# A nanobody interface with a Shewanella DP-EP family protein

The target is a DP-EP family protein from Shewanella.

Target sequence: MSQFQATRDPLINLSIQINDGQAVFRYSKDGEPCHGNVEVYKAEAIRYQLIDTPDLVQFVGVGFLNPFNGNINSVLIEEGGRVVTINDLHKTAGIIKFQLILKYADHSVWLISPDPQIIDRED

Starting nanobody, numbered sequentially rather than by an antibody scheme: QLQLVESGGGLVQAGGSLRLSCTASGSFNDAGWFRQGPGKEREFVAYIYSDDGSTYYADSVKGRFTISRDNAKNTLYLQMNSLKSEDTAVYYCAAALTSDTDDKVWGKGTRVTVSS

Computed backbone of the complex, before any changes:
Amino acid sequence: MSQFQATRDPLINLSIQINDGQAVFRYSKDGEPCHGNVEVYKAEAIRYQLIDTPDLVQFVGVGFLNPFNGNINSVLIEEGGRVVTINDLHKTAGIIKFQLILKYADHSVWLISPDPQIIDRED
Amino acid sequence: QLQLVESGGGLVQAGGSLRLSCTASGSFNDAGWFRQGPGKEREFVAYIYSDDGSTYYADSVKGRFTISRDNAKNTLYLQMNSLKSEDTAVYYCAAALTSDTDDKVWGKGTRVTVSS
């Protein structure tokens, strides 16, 4: 069971375009381009939302390189696969590297994002 | 350390054009233009991605402003056409050192004043 205590949870918009057989990932926050990273100063629900992305592209999960410090509580797929939520408990400072995982056209072909990271900062 | 120097600002009448330049002391990754009007917070204007050269614009400038870069000269440009009084601001360039961080190096800004 995840918990949220943020006044405003982070929301990252993600646009995925398929161009010449290559997926291009474009992130933005509050209308401003970014690289998809999130700095976390307290327990938060981190959300990625698909925008301007073909309807057949949907989140299927998140792959973490280093999820073992107790910060990652859960990953939820919401809004019919158009939102993924990572619940971060902020138990320790550190960097968690991950890839967003999406299906494309059918379930046998998956896309992975470039290395976004969660950066848990000391309070 | 990477340093960015903006130039090309000045006074221009509404409907006019101006071209801003931002020269970097070394190579840089993704880059963009931001602006801060009187009494306002800094806002995004235009961005260019280093991986494929694609561009992204704030709605308020789309169709009027064009961002471009010349990597051989470590220079970023902003062509501003059909200027409006609302475009009056200090314009800043900002650049990322790598493609995997949101940290930016900022220039000191160049002032653009659009008069009616």
């Amino acid at each position: 069971m995840s918990q949220f205590q943020a006044t405003r949870d982070p929301l990252i918009n993600l646009s995925i375009q398929i161009n010449d057989g290559q997926a291009v990932f474009r992130y933005s926050k509050d209308g401003e381009p970014c690289h998809g990273n999130v700095e976390v100063y307290k327990a938060e629900a981190i959300r990625y939302q698909l925008i301007d992305t073909p309807d057949l592209v949907q989140f299927v999960g998140v792959g973490f390189l280093n999820p073992f410090n107790g910060n990652i509580n859960s990953v939820l797929i919401e809004e019919g696969g158009r939102v993924v939520t990572i619940n971060d408990l902020h138990k320790t400072a550190g960097i968690i590297k991950f890839q967003l995982i999406l299906k494309y056209a059918d379930h046998s072909v998956w896309l992975i994002s470039p290395d976004p990271q969660i950066i848990d900062r000391e309070d | 350390q990477l340093q960015l120097v903006e130039s090309g600002g000045g006074l221009v009448q509404a409907g006019g054009s101006l071209r801003l330049s931002c020269t970097a002391s070394g190579s840089f990754n993704d880059a963009g233009w931001f602006r801060q009007g009187p009494g306002k917070e800094r806002e995004f204007v235009a961005y260019i991605y280093s991986d494929d050269g694609s561009t992204y614009y704030a709605d308020s400038v789309k169709g009027r402003f064009t961002i471009s870069r010349d990597n051989a000269k470590n220079t970023l440009y902003l062509q501003m056409n059909s200027l409006k009084s609302e475009d009056t601001a200090v314009y800043y360039c900002a650049a990322a050192l790598t493609s995997d961080t949101d940290d930016k190096v900022w220039g000191k800004g160049t002032r653009v004043t659009v008069s009616s």

Every structure and every effect on binding described here is a computed prediction, not a measurement.

## Around target H35 and P33

The first candidate combines D30L in the binder's CDR1 with T101N in CDR3, and it is a poorer predicted binder than the starting design. Both original residues hydrogen bond to target H35, T101 by way of the backbone. Leucine has no polar side-chain atoms to replace those of aspartate, while asparagine lacks the β-branching with which threonine can restrain a loop. Either change could matter, but the variant cannot be placed reliably on the target, so its contacts are unknown. The starting design remains the running best.

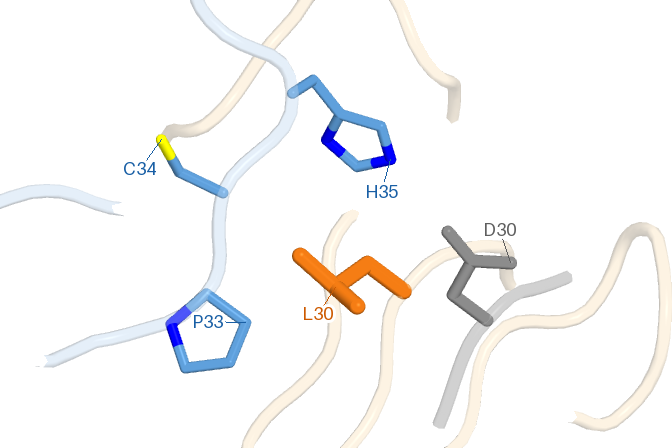
D30L is shown with target P33, C34 and H35, the old side chain in gray, the new one in orange and the target residues in blue. Dashes in these pictures mark polar contacts in a single prediction; only those that persist from model to model count as bonds in the text.

Y47L, at the approach to CDR2, together with D100E in CDR3, is predicted to destabilize the complex severely. Binder Y47 rests against target P33, and binder D100 makes a backbone hydrogen bond to target N37. Aromatic faces pair well with proline rings, so losing the tyrosine is a plausible cause, although no dependable binding geometry emerges to confirm it. The pair is dropped.

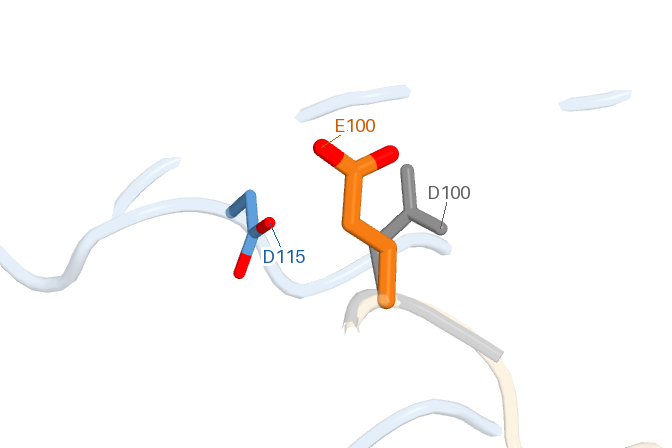
The binder's D100E substitution is shown with target D115.

## Target R26 and the loop from P33 to N37

With Y49E in CDR2 and D102Q in CDR3, the next candidate comes out far behind in the prediction. Binder Y49 lies against target R26, while binder D102 fits against target C34 and H35 and hydrogen bonds to both the backbone and the side chain of that histidine. Glutamate might seem a natural partner for arginine, but it gives up the tyrosine's flat surface, and glutamine removes the charge at 102. The variant's placement is too uncertain to show which contacts survive.

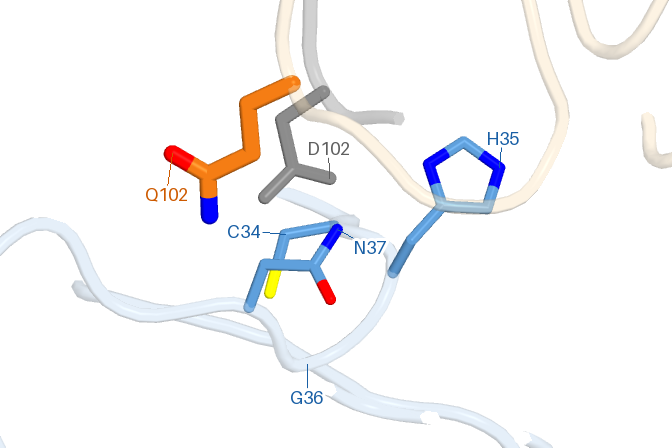
D102Q is shown with target C34, H35, G36 and N37, with the variant superimposed on the earlier design's pose.

Pairing D102Q with Y56I, at the far end of CDR2, gives much lower predicted affinity than the start. Binder Y56 joins F44 and Y47 in an aromatic surround for target P33, which a branched isoleucine may reproduce poorly. No trustworthy pose is found. Suspicion falls on D102Q because it recurs, yet each time it accompanies the loss of an interface tyrosine.

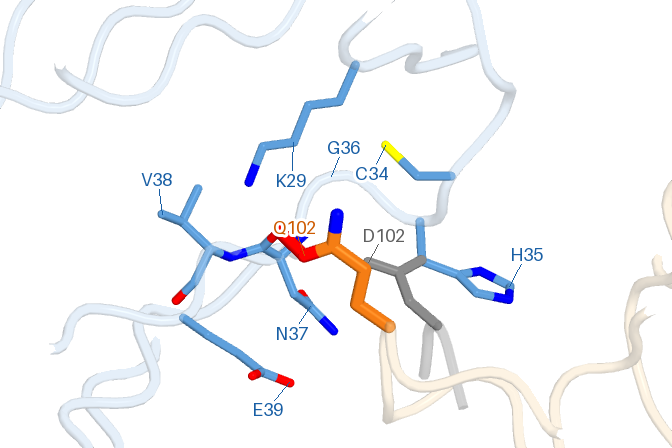
D102Q appears with target K29 and the stretch from C34 to E39.

D52E in CDR2 and D102Y together make a far poorer predicted binder. Binder D52 forms a salt bridge with target R26, and glutamate keeps that charge but carries it farther out. Tyrosine at 102 puts a bulky, neutral ring where a small carboxylate bonds to target H35. That is the more drastic chemical change, but without a settled pose neither substitution can be singled out.

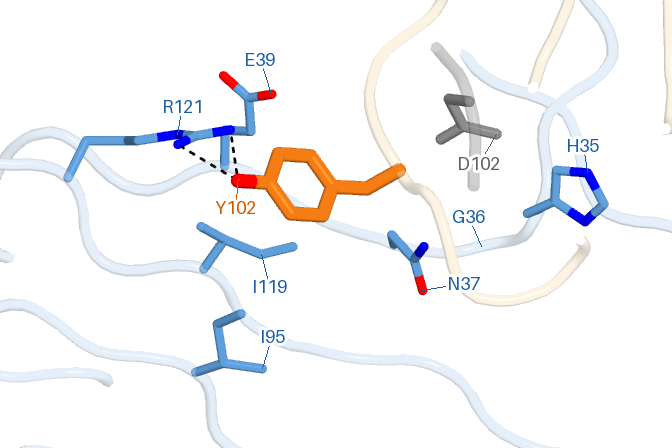
D102Y is drawn among target residues including H35, N37, E39 and I119.

The combination of Y47V and S54W is predicted to destabilize the complex greatly. In the running best, binder Y47 contacts target P33, and S54 in CDR2 hydrogen bonds to target R26. Valine has much less reach than tyrosine, and tryptophan replaces a small hydroxyl with a large ring system. A gap at one site and crowding at the other are reasonable guesses, since the new contacts cannot be assigned.

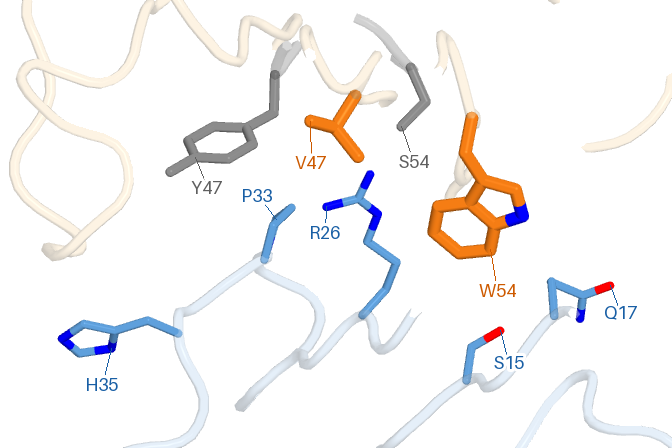
Y47V and S54W are shown with target S15, Q17, R26, P33 and H35.

Predicted affinity is much lower when D52V is joined by T98D in CDR3. Valine cannot preserve the salt bridge from binder D52 to target R26. Binder T98 only grazes target H35, so it has less to lose directly, although an aspartate there adds charge to an already acidic loop. The variant has no well-defined position on the target, and the starting design is still the running best.

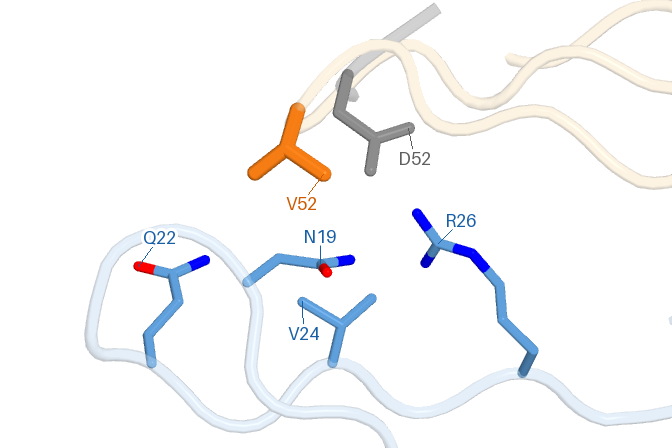
D52V is shown with target N19, Q22, V24 and R26.

## CDR3 and its neighbouring loops

A candidate carrying the adjacent substitutions T101K and D102Y falls far behind in the prediction. Both original residues hydrogen bond to target H35. Their replacements are larger and make this part of CDR3 less negative, which may prevent it from lying closely along the target loop. That remains an inference, as the modelled arrangement is unreliable.

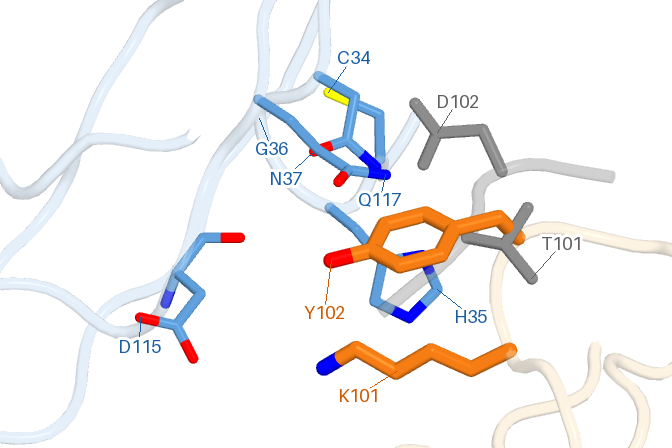
D102Y and T101K are shown with target C34 to N37, D115 and Q117, with the variant overlaid on the earlier design's pose.

A96S and D100E, both in CDR3, are predicted to stabilize the complex. Binder S96 brushes target H35 just as the alanine does. E100 retains the backbone hydrogen bond to target N37 and adds one to target Q117, on a strand. Next door, binder S99 gains close contact with target H35 and a backbone hydrogen bond to target N37, suggesting that the loop seats better as a whole.

Both substitutions enter the running best, with the credit shared. Since E100 is acceptable here, Y47L becomes the likelier cause of the earlier setback involving D100E.

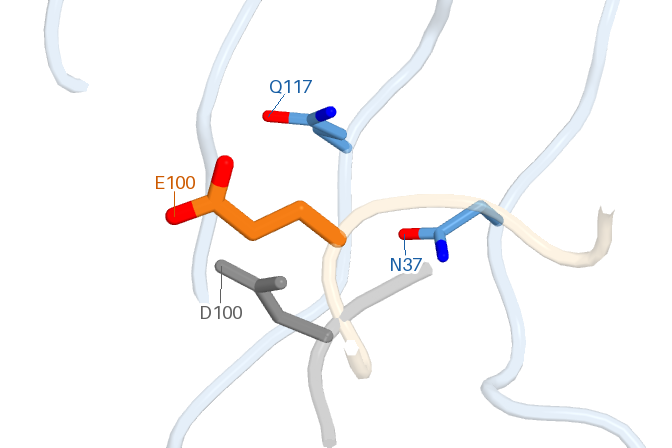
D100E is shown with target N37 and Q117.

Adding D30L and T101K to this new running best yields a much poorer predicted binder. Binder D30 and T101 both hydrogen bond to target H35, and no credible pose shows what leucine and lysine do instead. The result echoes the first candidate, which alters the same positions, but again it cannot separate the CDR1 change from the CDR3 change. Neither is kept.

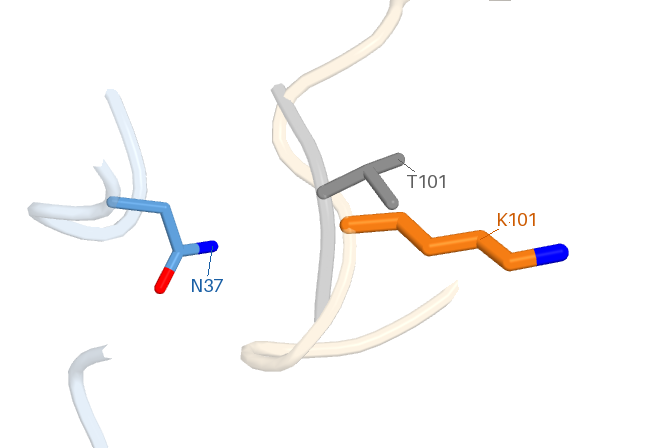
T101K is shown with target N37.

D52S with Y56D comes out far behind the running best in the prediction. Serine removes the charge that binder D52 offers to target R26, and aspartate removes the ring that binder Y56 lays against target P33. The binder's net charge is unchanged, so the position of the acid, the aromatic surface or both seem to count for more than overall charge. The variant's own contacts are unresolved, and it is set aside.

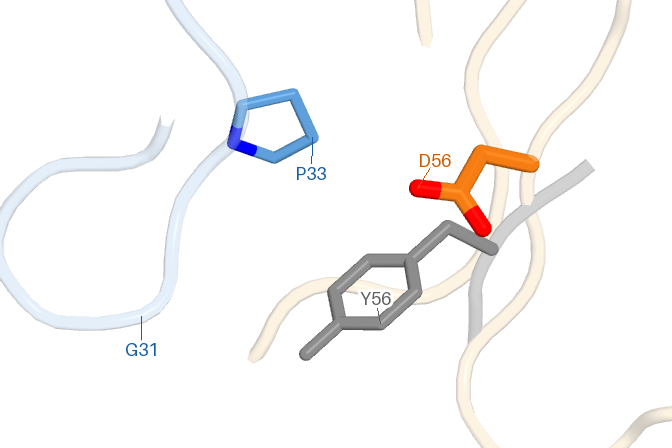
Y56D is shown with target G31 and P33.

Predicted affinity is higher with F28Y in CDR1 and S99T in CDR3. Neither phenylalanine nor tyrosine at binder position 28 makes a persistent contact with the target. T99, like the serine it replaces, sits against target H35 and forms a backbone hydrogen bond to target N37. The contacts therefore do not explain the gain, though threonine's extra methyl group could subtly affect fit or loop shape. Both substitutions are carried forward.

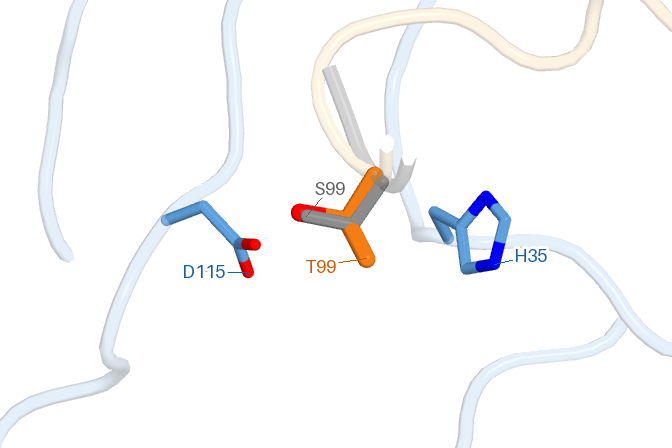
S99T is shown with target H35 and D115.

Y49V combined with T99L is predicted to destabilize the complex sharply. Valine takes away the binder ring that lies against target R26, and leucine changes the shape presented to target H35. The binder can no longer be positioned with confidence. Both candidates that replace Y49 fare very poorly, consistent with a useful pairing of aromatic ring and arginine, although each carries a second change. The running best keeps Y49 and T99.

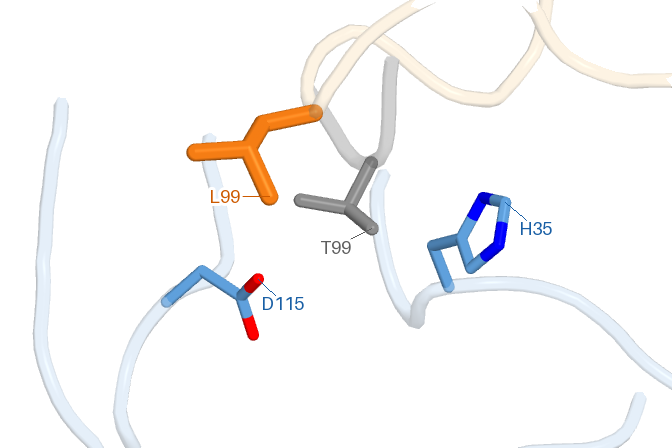
T99L is shown with target H35 and D115, with the variant placed on the earlier design's pose.

## The hydrogen bonds along target H35, G36 and N37

The candidate with D30G and Y47M is a poorer predicted binder and is not retained. Binder M47 still lies against target P33, so a flexible nonpolar chain can supply that contact. G30, however, loses the hydrogen bond to target H35 and makes no lasting contact in its place.

The effects reach CDR3. Binder S96 gains a hydrogen bond to target H35, but T101 loses its backbone bond to that residue and D102 loses its bond to the histidine side chain. The groups around H35 appear to act as a coupled network, which D30 may help organize.

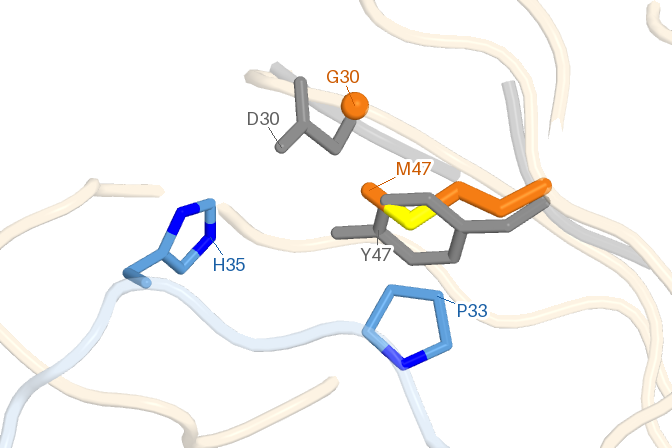
Y47M and D30G are shown with target P33 and H35.

T99Y and D102E together come out ahead in the prediction. Binder Y99 preserves the contact with target H35 and the backbone hydrogen bond to target N37. Whereas D102 engages only target C34 and H35, the longer E102 lies along C34, H35 and N37. It gives up the bond to the histidine side chain, but hydrogen bonds to the target backbone at H35, G36 and N37, and to the N37 side chain.

Elsewhere, binder Y47 gains a hydrogen bond to target H35, and binder T98 and T101 gain backbone bonds to target H35 and N37, respectively. Successive backbone NH groups make a good site for a carboxylate, and glutamate's extra methylene plausibly brings it within reach, though Y99 may also contribute. Both substitutions join the running best.

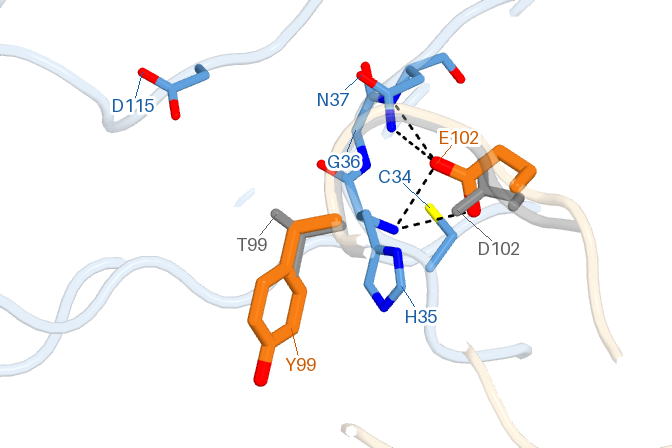
D102E and T99Y are shown with target C34, H35, G36, N37 and D115.

With E100R and the reversal E102D, predicted affinity is lower. Binder R100 keeps the backbone hydrogen bonds to target N37 and Q117, but brings a positive charge near target K97. D102 still touches target C34 and H35 and bonds to the H35 backbone, yet it loses the links to G36 and N37. Charge repulsion and shortened reach are both plausible costs, and the running best retains both glutamates.

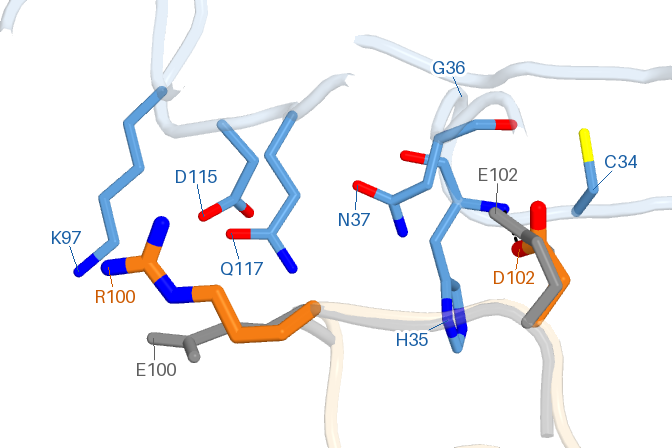
E102D and E100R are shown with target C34 to N37, K97, D115 and Q117.

D52E paired with Y99V is predicted to destabilize the complex. Despite its unchanged charge, binder E52 loses the salt bridge to target R26 and finds no stable partner, so the lengthening that extends the contacts at 102 removes one here. V99 keeps the tyrosine's contacts with target H35 and N37. However, the hydrogen bonds from binder Y47 and T98 to target H35, and from binder T101 to target N37, disappear. These arrive with T99Y and D102E and now vanish while E102 remains, hinting that Y99 supports its neighbours. Neither substitution is adopted.

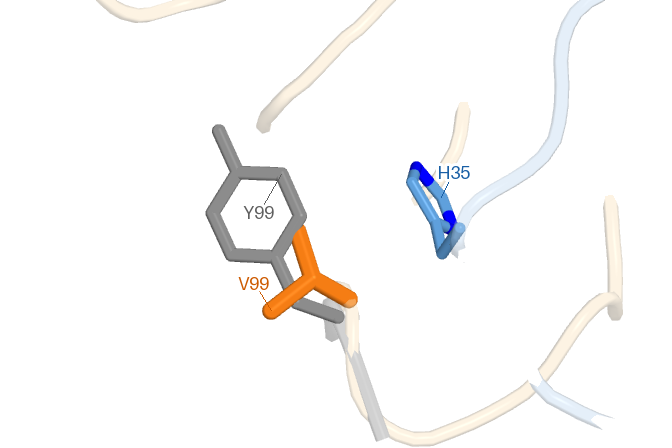
Y99V is shown with target H35.

## The interface as a whole

The best design overall carries F28Y, A96S, S99Y, D100E and D102E relative to the start. It is a far better predicted binder than the starting nanobody, although confidence in its modelled interface is only moderate.

Final sequence: QLQLVESGGGLVQAGGSLRLSCTASGSYNDAGWFRQGPGKEREFVAYIYSDDGSTYYADSVKGRFTISRDNAKNTLYLQMNSLKSEDTAVYYCAASLTYETEDKVWGKGTRVTVSS

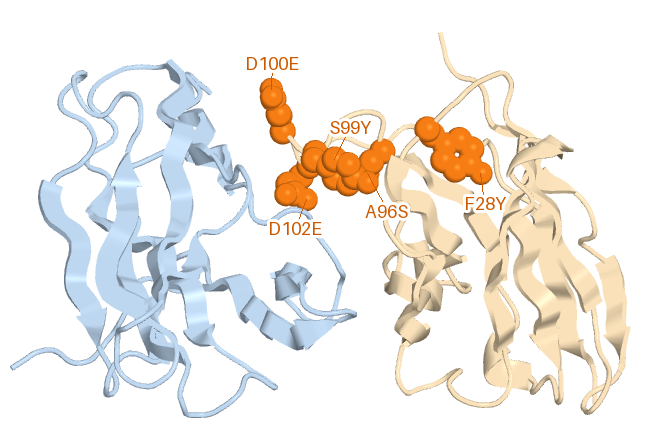
The whole final complex is shown with the target in pale blue, the binder in pale orange and the side chains that differ from the start as orange spheres.

The predictions favor a binder whose CDR3 follows the target loop from C34 to N37. Binder residues 98 to 101 supply backbone hydrogen bonds, with T101 also resting on target I119. The preferred combination has tyrosine at 99 against target H35, glutamate at 100 near target Q117, and glutamate at 102, long enough to reach along the loop's backbone. Binder D30 adds a polar partner for H35 from CDR1.

Around target P33, the favored surface is aromatic, formed by binder F44, Y47 and Y56. The adjacent target E32 meets binder F34 and F44 and forms a salt bridge with binder K104, though no candidate tests those positions. Target R26 is best served by a ring at binder position 49, short acids at 51 and 52, and a small hydrogen-bonding side chain at 54.

The predictions argue against stripping the tyrosines from around target P33 and R26, lengthening or neutralizing binder D52, removing the polar group at 30, replacing T101 with asparagine or lysine, putting glutamine or tyrosine at 102, and placing a positive charge near target K97. Because every candidate changes two residues, these preferences are firmest as a pattern: aromatic faces for the target's proline and arginine, and acids whose length matches the distance to their partners.